Nanobody variants against a Halarchaeum blue copper protein

The target was a blue (type 1) copper domain-containing protein from Halarchaeum.

Target sequence: MDRRSYLASVGAAGVAALAGCGGSSDSQTSTTTLPPDTVQCDLVDYAFEPGTDSALEIDAGTTVRFVWKTGGHNVVPEEKPADSDWEGEPEILGEGHTYDYEFTVPGRYHIVCEPHVNMGMVGDIVVRDTESTTAATNDSA

Starting nanobody sequence: QLQLVESGGGLVQAGGSMRLSCAASRNIINYLMGWHRQAPGKQRELVAKIMGSYTRYADSVKGRFTISRDNTKNTVYLQMNSLKVEDTAVYYCAAIDIDTYRRYWGQGTQVTVSS

Predicted structure:
């Protein structure tokens, strides 16, 4: 990682996340203000976060906001469900770019950053069928 | 500055095979390499990409074309089997430096598939 190391992945700023129970429309810390039914996937050197170390698991109908925290990345599906027409964002783009996609077709999407695949920049998004997720939300551990 | 030189193009009958080569002027290990093509009156389109063991193909060529590389010769290949008339195009070698994101193109080689 060659960019002055963005340790400020801003998780710390989310300390004010107590504000979640504050219930105000403006309780969002600016970095965690996602629309309803939206989750974030950060593109960093050299990973999808989440996605690389553990699959990003979402319900069908969830929008994923991909955020370029560092530059020189793309995101394309190497494998995807047969019914999906998703092609990713194949353009190689710089820090600060965002790209949203609503995942409606259930299944496994294997995503890669093509320039950085040799550095392990691959990941998985698992889109659950909405009707089948009720049993999976338990605390059955 | 990376230079790319394609070779291997020419005339081939439909159903036939042809292999294109792209010789690079330096080591290609840190480049996302690929082939694109441009048919008459069409926009240039991706054919295949390779980075290490990773490959990706356009849907129209999956199962018929194979991209490969030989790092000791700084060369990328495109093996084209089961050629169709619609594969007729100028084929371009492309490289993207993974550190600078700079893109390089070859001059192109003509492939003509006759029925």
């Amino acid at each position: 990682m060659d960019r002055r190391s963005y340790l400020a992945s801003v998780g710390a700023a989310g300390v004010a996340a107590l504000a979640g129970c504050g219930g105000s429309s403006d309780s969002q810390t600016s970095t965690t203000t996602l629309p309803p039914d939206t989750v974030q996937c950060d593109l960093v050197d050299y990973a999808f976060e989440p996605g690389t170390d553990s699959a990003l698991e979402i319900d069908a109908g969830t929008t994923v906001r991909f955020v370029w925290k560092t530059g020189g990345h793309n995101v394309v599906p190497e494998e995807k469900p047969a019914d999906s027409d998703w092609e990713g964002e194949p353009e190689i783009l710089g820090e600060g770019h965002t790209y949203d996609y609503e995942f409606t077709v259930p299944g496994r999407y294997h995503i890669v950053c093509e320039p950085h695949v040799n550095m392990g920049m691959v990941g998985d998004i698992v889109v659950r069928d909405t009707e089948s997720t009720t049993a999976a939300t338990n605390d059955s551990a | 500055q990376l230079q790319l030189v394609e070779s291997g193009g020419g005339l081939v009958q439909a159903g036939g095979s042809m292999r294109l080569s792209c010789a690079a002027s330096r080591n290609i290990i840190n480049y996302l390499m690929g082939w694109h093509r441009q048919a008459p009156g069409k926009q240039r389109e991706l054919v295949a990409k390779i980075m290490g063991s990773y490959t990706r193909y356009a849907d129209s060529v999956k199962g018929r074309f194979t991209i490969s590389r030989d790092n000791t010769k700084n060369t990328v290949y495109l093996q084209m089997n089961s050629l169709k008339v619609e594969d007729t195009a100028v084929y371009y070698c492309a490289a993207i430096d993974i550190d600078t994101y700079r893109r390089y193109w070859g001059q192109g080689t003509q492939v003509t598939v006759s029925s």

All structures and binding outcomes described here were computed, not measured.

The first variant put phenylalanine in place of Met51, isoleucine in place of Tyr54 and phenylalanine in place of Tyr101, numbering sequentially along the nanobody. It was predicted to bind far worse than the start. In CDR2, Met51 had rested against the target's Val117 and Asn118, and Tyr54 had hydrogen-bonded to target Glu114. In CDR3, Tyr101 had hydrogen-bonded to the backbone of target Gly71. The variant could not be placed reliably, and no single edit could be blamed.

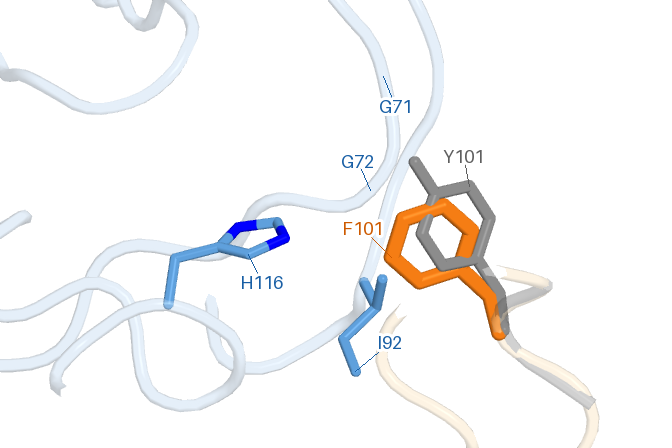
Phenylalanine (orange) in place of Tyr101 (gray), overlaid on the starting pose, with target Gly71, Gly72 and Ile92 in blue. The close-ups each come from a single predicted structure, whose polar contacts are dashed; a bond that most other predictions lack is treated as absent in the text.

With only leucine in place of Tyr54, the nanobody scored below the start. The tyrosine had lain against target Glu78, Val112, Glu114 and Val117. Leucine left the binding position uncertain, perhaps because it offered neither the broad ring nor a hydroxyl for Glu114.

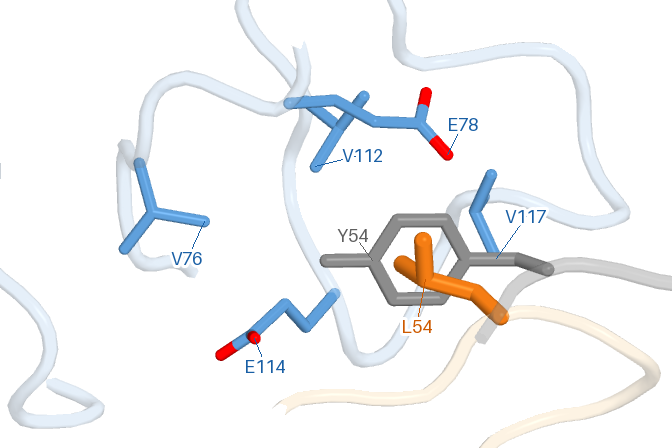
Leucine in place of Tyr54, with target Glu78, Val112, Glu114 and Val117.

Tyrosine in place of Leu32, leucine in place of Arg56 and asparagine in place of Tyr101 were together expected to reduce affinity sharply. Leu32 in CDR1 had touched target Glu114 and Pro115, Arg56 in CDR2 had formed a salt bridge with that glutamate, and Tyr101 had covered target Gly71 and Gly72. No dependable complex emerged. Crowding, lost charge or the missing ring could each have contributed.

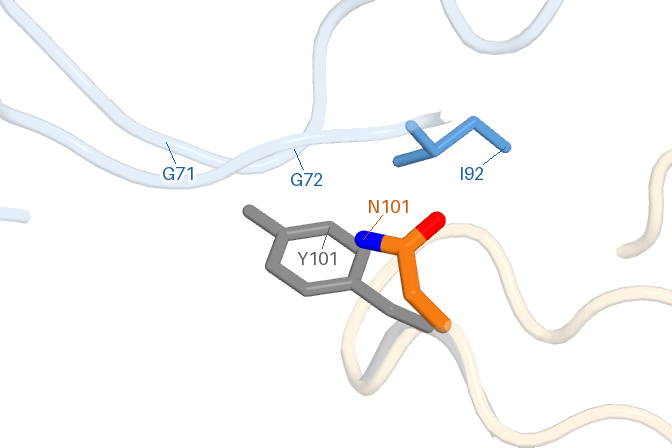
Asparagine in place of Tyr101, overlaid on the starting pose, with target Gly71, Gly72 and Ile92.

Tyrosine in place of Lys49, in CDR2, was predicted to bind better, and this variant became the current lead. Lysine had formed a salt bridge with target Glu114, which tyrosine only grazed. Elsewhere on the binder, Arg56 settled against Glu114, and Ile98 gained a backbone hydrogen bond to target His116. The benefit may therefore have been indirect, since the tyrosine's own contact did not explain it.

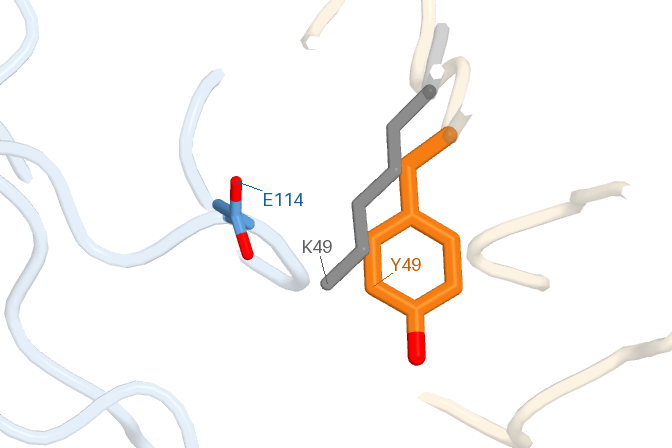
Tyrosine in place of Lys49, with target Glu114.

Leucine in place of Tyr49, aspartate in place of Ser53 and phenylalanine in place of Ile98 made binding much less likely, by the model. Tyr49 and Ser53 had only brushed the target, whereas Ile98 in CDR3 had leaned on target Pro115. The new arrangement was uncertain, but a ring may have fitted poorly there, or the added negative charge may have been unwelcome near an acidic surface.

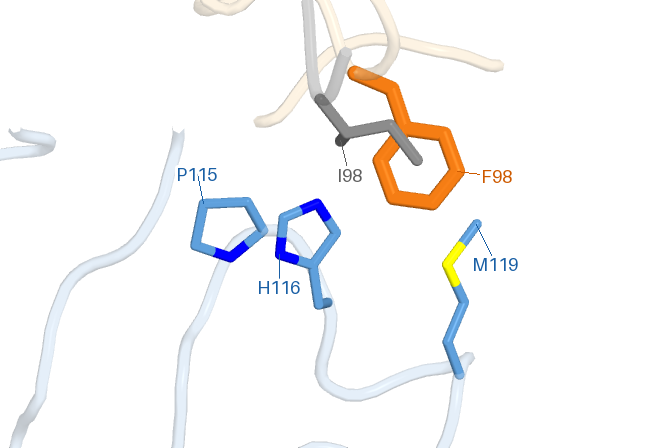
Phenylalanine in place of Ile98, with target Pro115, His116 and Met119.

Another variant combined tryptophan in place of Arg56, tryptophan in place of Ile96 and histidine in place of Ile98. It scored far below the current lead. The original side chains had met target Glu114, Ile92 and Pro115, respectively. The edits removed a salt bridge and introduced bulky rings, which may be why no convincing fit was found.

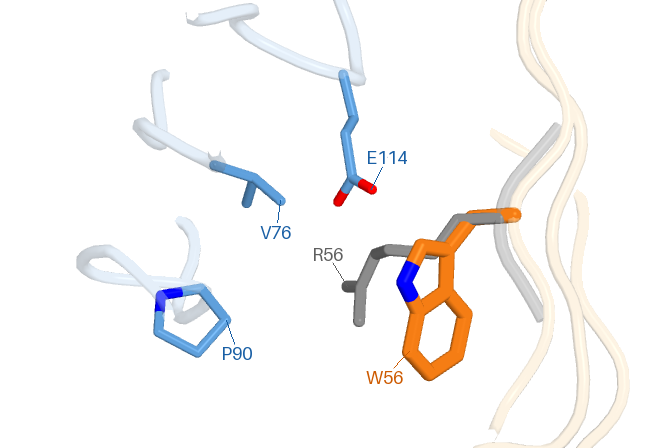
Tryptophan in place of Arg56, overlaid on the earlier pose, with target Val76, Pro90 and Glu114.

On its own, phenylalanine in place of Met51 was expected to hurt greatly. Methionine had nestled against target Val117, and the edited nanobody found no well-defined position. In this background, which carried Tyr49, a rigid ring apparently could not stand in for the flexible chain.

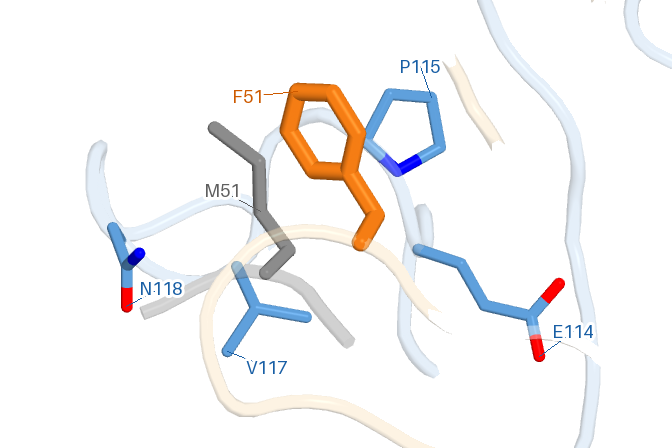
Phenylalanine in place of Met51, with target Glu114, Pro115, Val117 and Asn118.

Predicted binding was also far worse with phenylalanine in place of Tyr31, phenylalanine in place of Met51 and leucine in place of Ile98. Tyr31 in CDR1 had made no lasting contact, while Ile98 had engaged target Pro115 and His116. The new contacts could not be trusted. Because Phe51 alone had already been costly in this background, the other edits could not be judged.

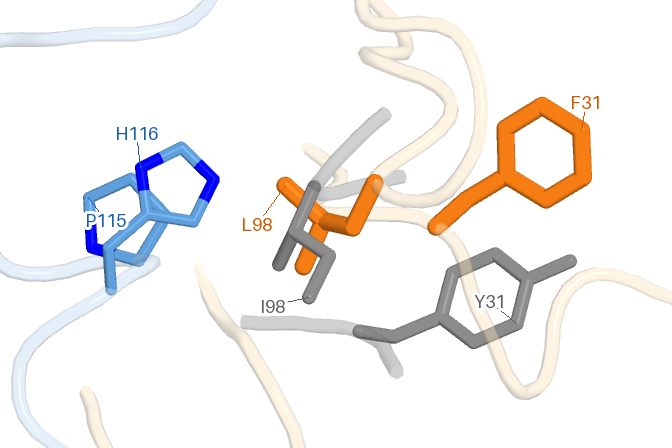
Leucine in place of Ile98 and phenylalanine in place of Tyr31, with target Pro115 and His116.

Lysine in place of Tyr49, phenylalanine in place of Met51 and serine in place of Asp97 were together expected to enhance affinity, and all three passed into the current lead. Lys49 restored its salt bridge to target Glu114, Phe51 lay against target Pro115 instead of Val117, and Ser97 in CDR3 skimmed target Ile92, where aspartate had made no steady contact. Binder Arg56 gained a hydrogen bond to the backbone of target Pro77, and binder Tyr101 reached target Leu93. Meanwhile, the binder's Leu32, Tyr54 and Arg56 lost their packing against target Pro115, Glu78 and Glu114, respectively. The effect of Phe51 thus seemed to depend on the residues accompanying it, and the gain belonged to the combination.

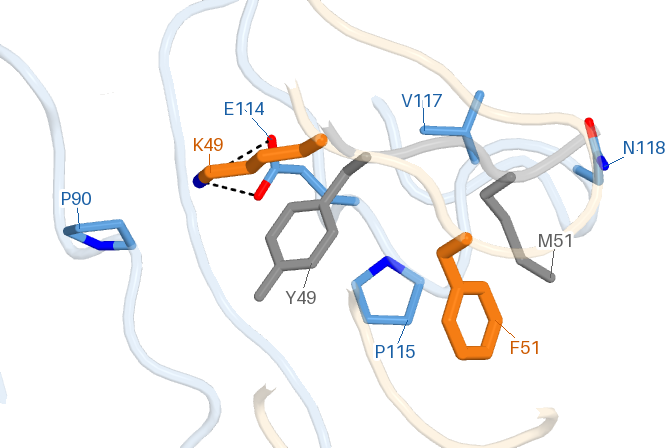
Phenylalanine in place of Met51 and lysine in place of Tyr49, with target Glu114, Pro115 and Val117.

Serine in place of Ile96, in CDR3, scored above the current lead and was carried forward. Both residues sat against target Ile92, so the contacts did not explain the gain. A smaller side chain may have let the loop settle more comfortably.

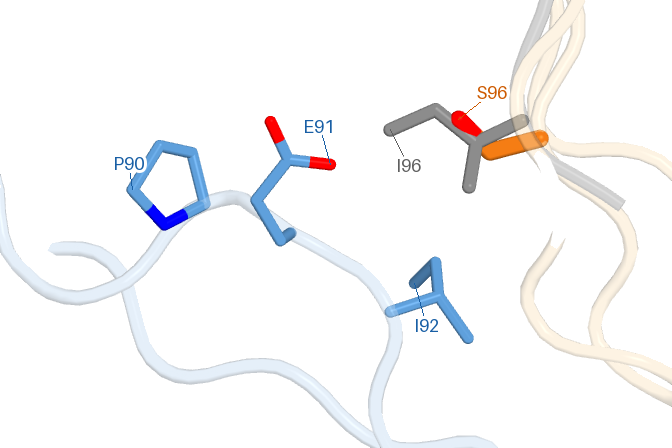
Serine in place of Ile96, with target Pro90, Glu91 and Ile92.

With histidine in place of Leu32, glutamine in place of Ser53 and lysine in place of Arg103, the nanobody was far less likely to bind, by the model. In the current lead, Leu32 touched target Ile92 and Glu114, Ser53 hydrogen-bonded to target Asn118, and Arg103 in CDR3 formed a salt bridge with target Glu91. The variant had no reliable placement, possibly because these contacts depended on side-chain length and shape.

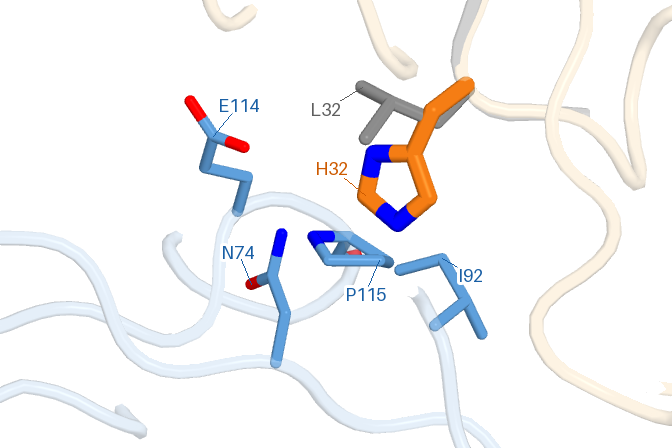
Histidine in place of Leu32, overlaid on the earlier pose, with target Asn74, Ile92, Glu114 and Pro115.

Glycine in place of Asn30, alanine in place of Leu32 and leucine in place of Ile98 brought a large drop in predicted affinity. Asn30 in CDR1 had held no steady contact. Although the new geometry was unclear, trimming Leu32 and reshaping Ile98 may have loosened the fit around target Ile92 and Pro115.

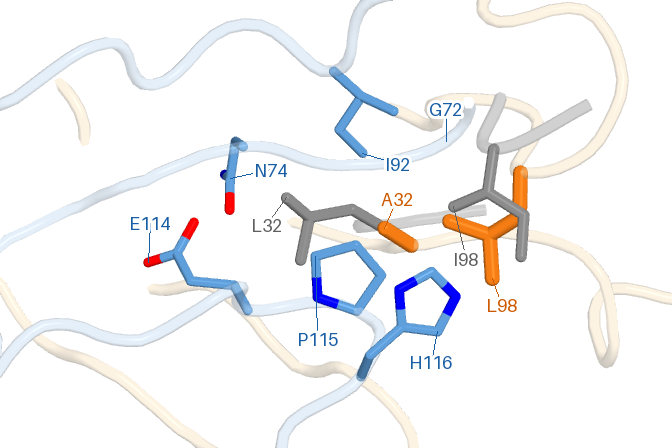
Leucine in place of Ile98 and alanine in place of Leu32, with target Ile92, Glu114 and Pro115.

A variant with asparagine in place of Tyr54, tryptophan in place of Arg56 and tryptophan in place of Ser97 scored far below the current lead. It replaced the residues that had hydrogen-bonded to target Glu114 and Pro77, and added bulk where serine had lightly met target Ile92. Any of these might explain why it lacked a clear binding position.

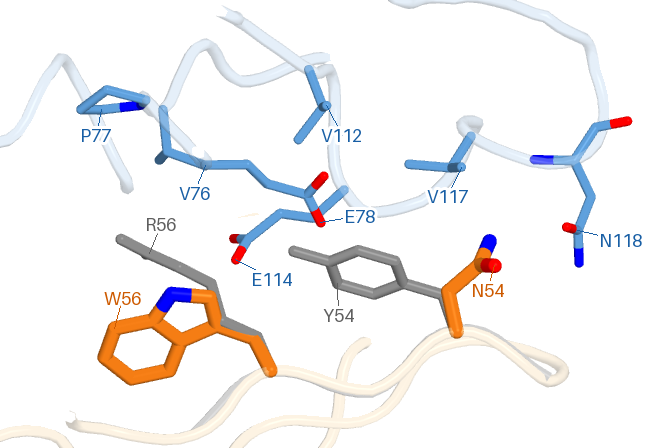
Tryptophan in place of Arg56 and asparagine in place of Tyr54, overlaid on the earlier pose, with target Pro77, Glu114 and Val117.

Threonine in place of Ser96 was predicted to bind much worse, although contact with target Ile92 remained. Threonine kept the hydroxyl but, like isoleucine, branched next to the backbone. That both scored below serine suggested that such branching suited this position poorly.

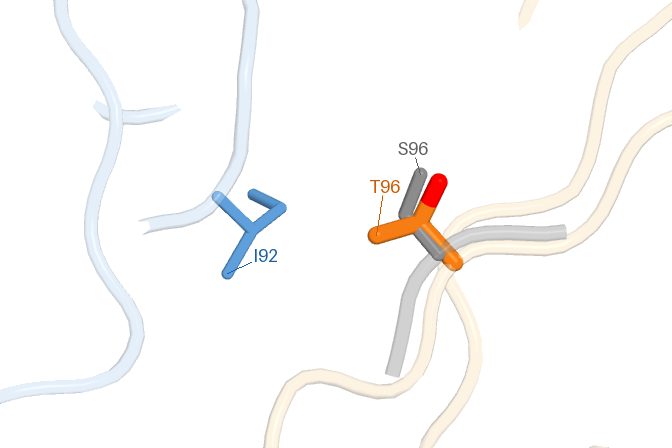
Threonine in place of Ser96, with target Ile92.

Tryptophan in place of Tyr101 was expected to reduce affinity. Tyrosine had spread across target Gly71, Gly72, Ile92, Leu93 and Gly94, and tryptophan kept all but Gly72. Glycines leave the backbone open to a flat ring, and the larger ring perhaps matched this surface less closely.

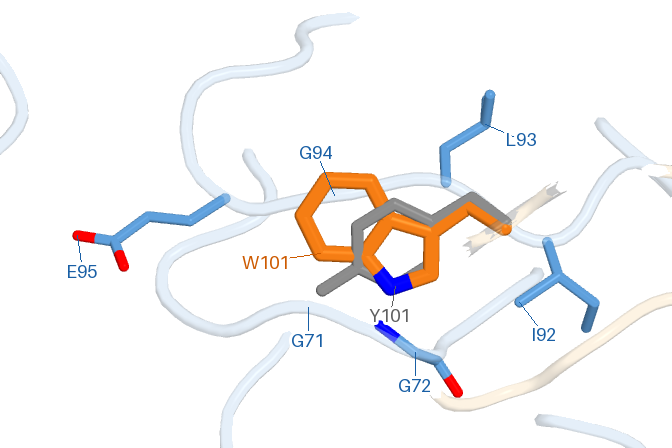
Tryptophan in place of Tyr101, with target Gly71, Gly72, Ile92, Leu93 and Gly94.

The best design overall carried phenylalanine in place of Met51, serine in place of Ile96 and serine in place of Asp97. It was predicted to bind far better than the start, with a confidently modelled interface.

Final sequence: QLQLVESGGGLVQAGGSMRLSCAASRNIINYLMGWHRQAPGKQRELVAKIFGSYTRYADSVKGRFTISRDNTKNTVYLQMNSLKVEDTAVYYCAASSIDTYRRYWGQGTQVTVSS

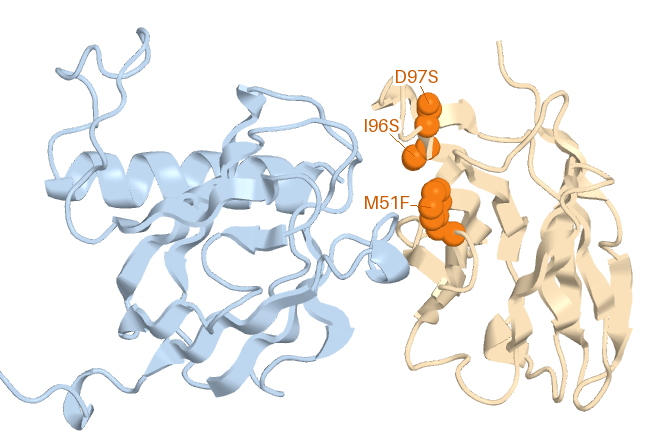
The final complex, with the target pale blue, the binder pale orange and the side chains that differ from the start as orange spheres.

The predictions favored a binder that surrounded target Glu114 with a positive charge at Lys49, a hydrogen-bonding ring at Tyr54 and a medium-sized nonpolar chain at Leu32, although tyrosine had scored above lysine at position 49 in the starting background. Hydrophobic Phe51 and Ile98 covered target Pro115, small Ser96 sat by target Ile92, and Tyr101 lay over the target's glycine-bearing loops. Polar contacts from binder Ser53, Arg56 and Arg103 to target Asn118, Pro77 and Glu91, respectively, completed the interface, though none was tested alone.

The predictions argued against leucine at binder position 54, branched side chains at 96, tryptophan at 101, and phenylalanine at 51 alongside Tyr49 and Asp97. Every variant that altered Leu32, Arg56 or Ile98 also scored far lower, but always in company with other edits.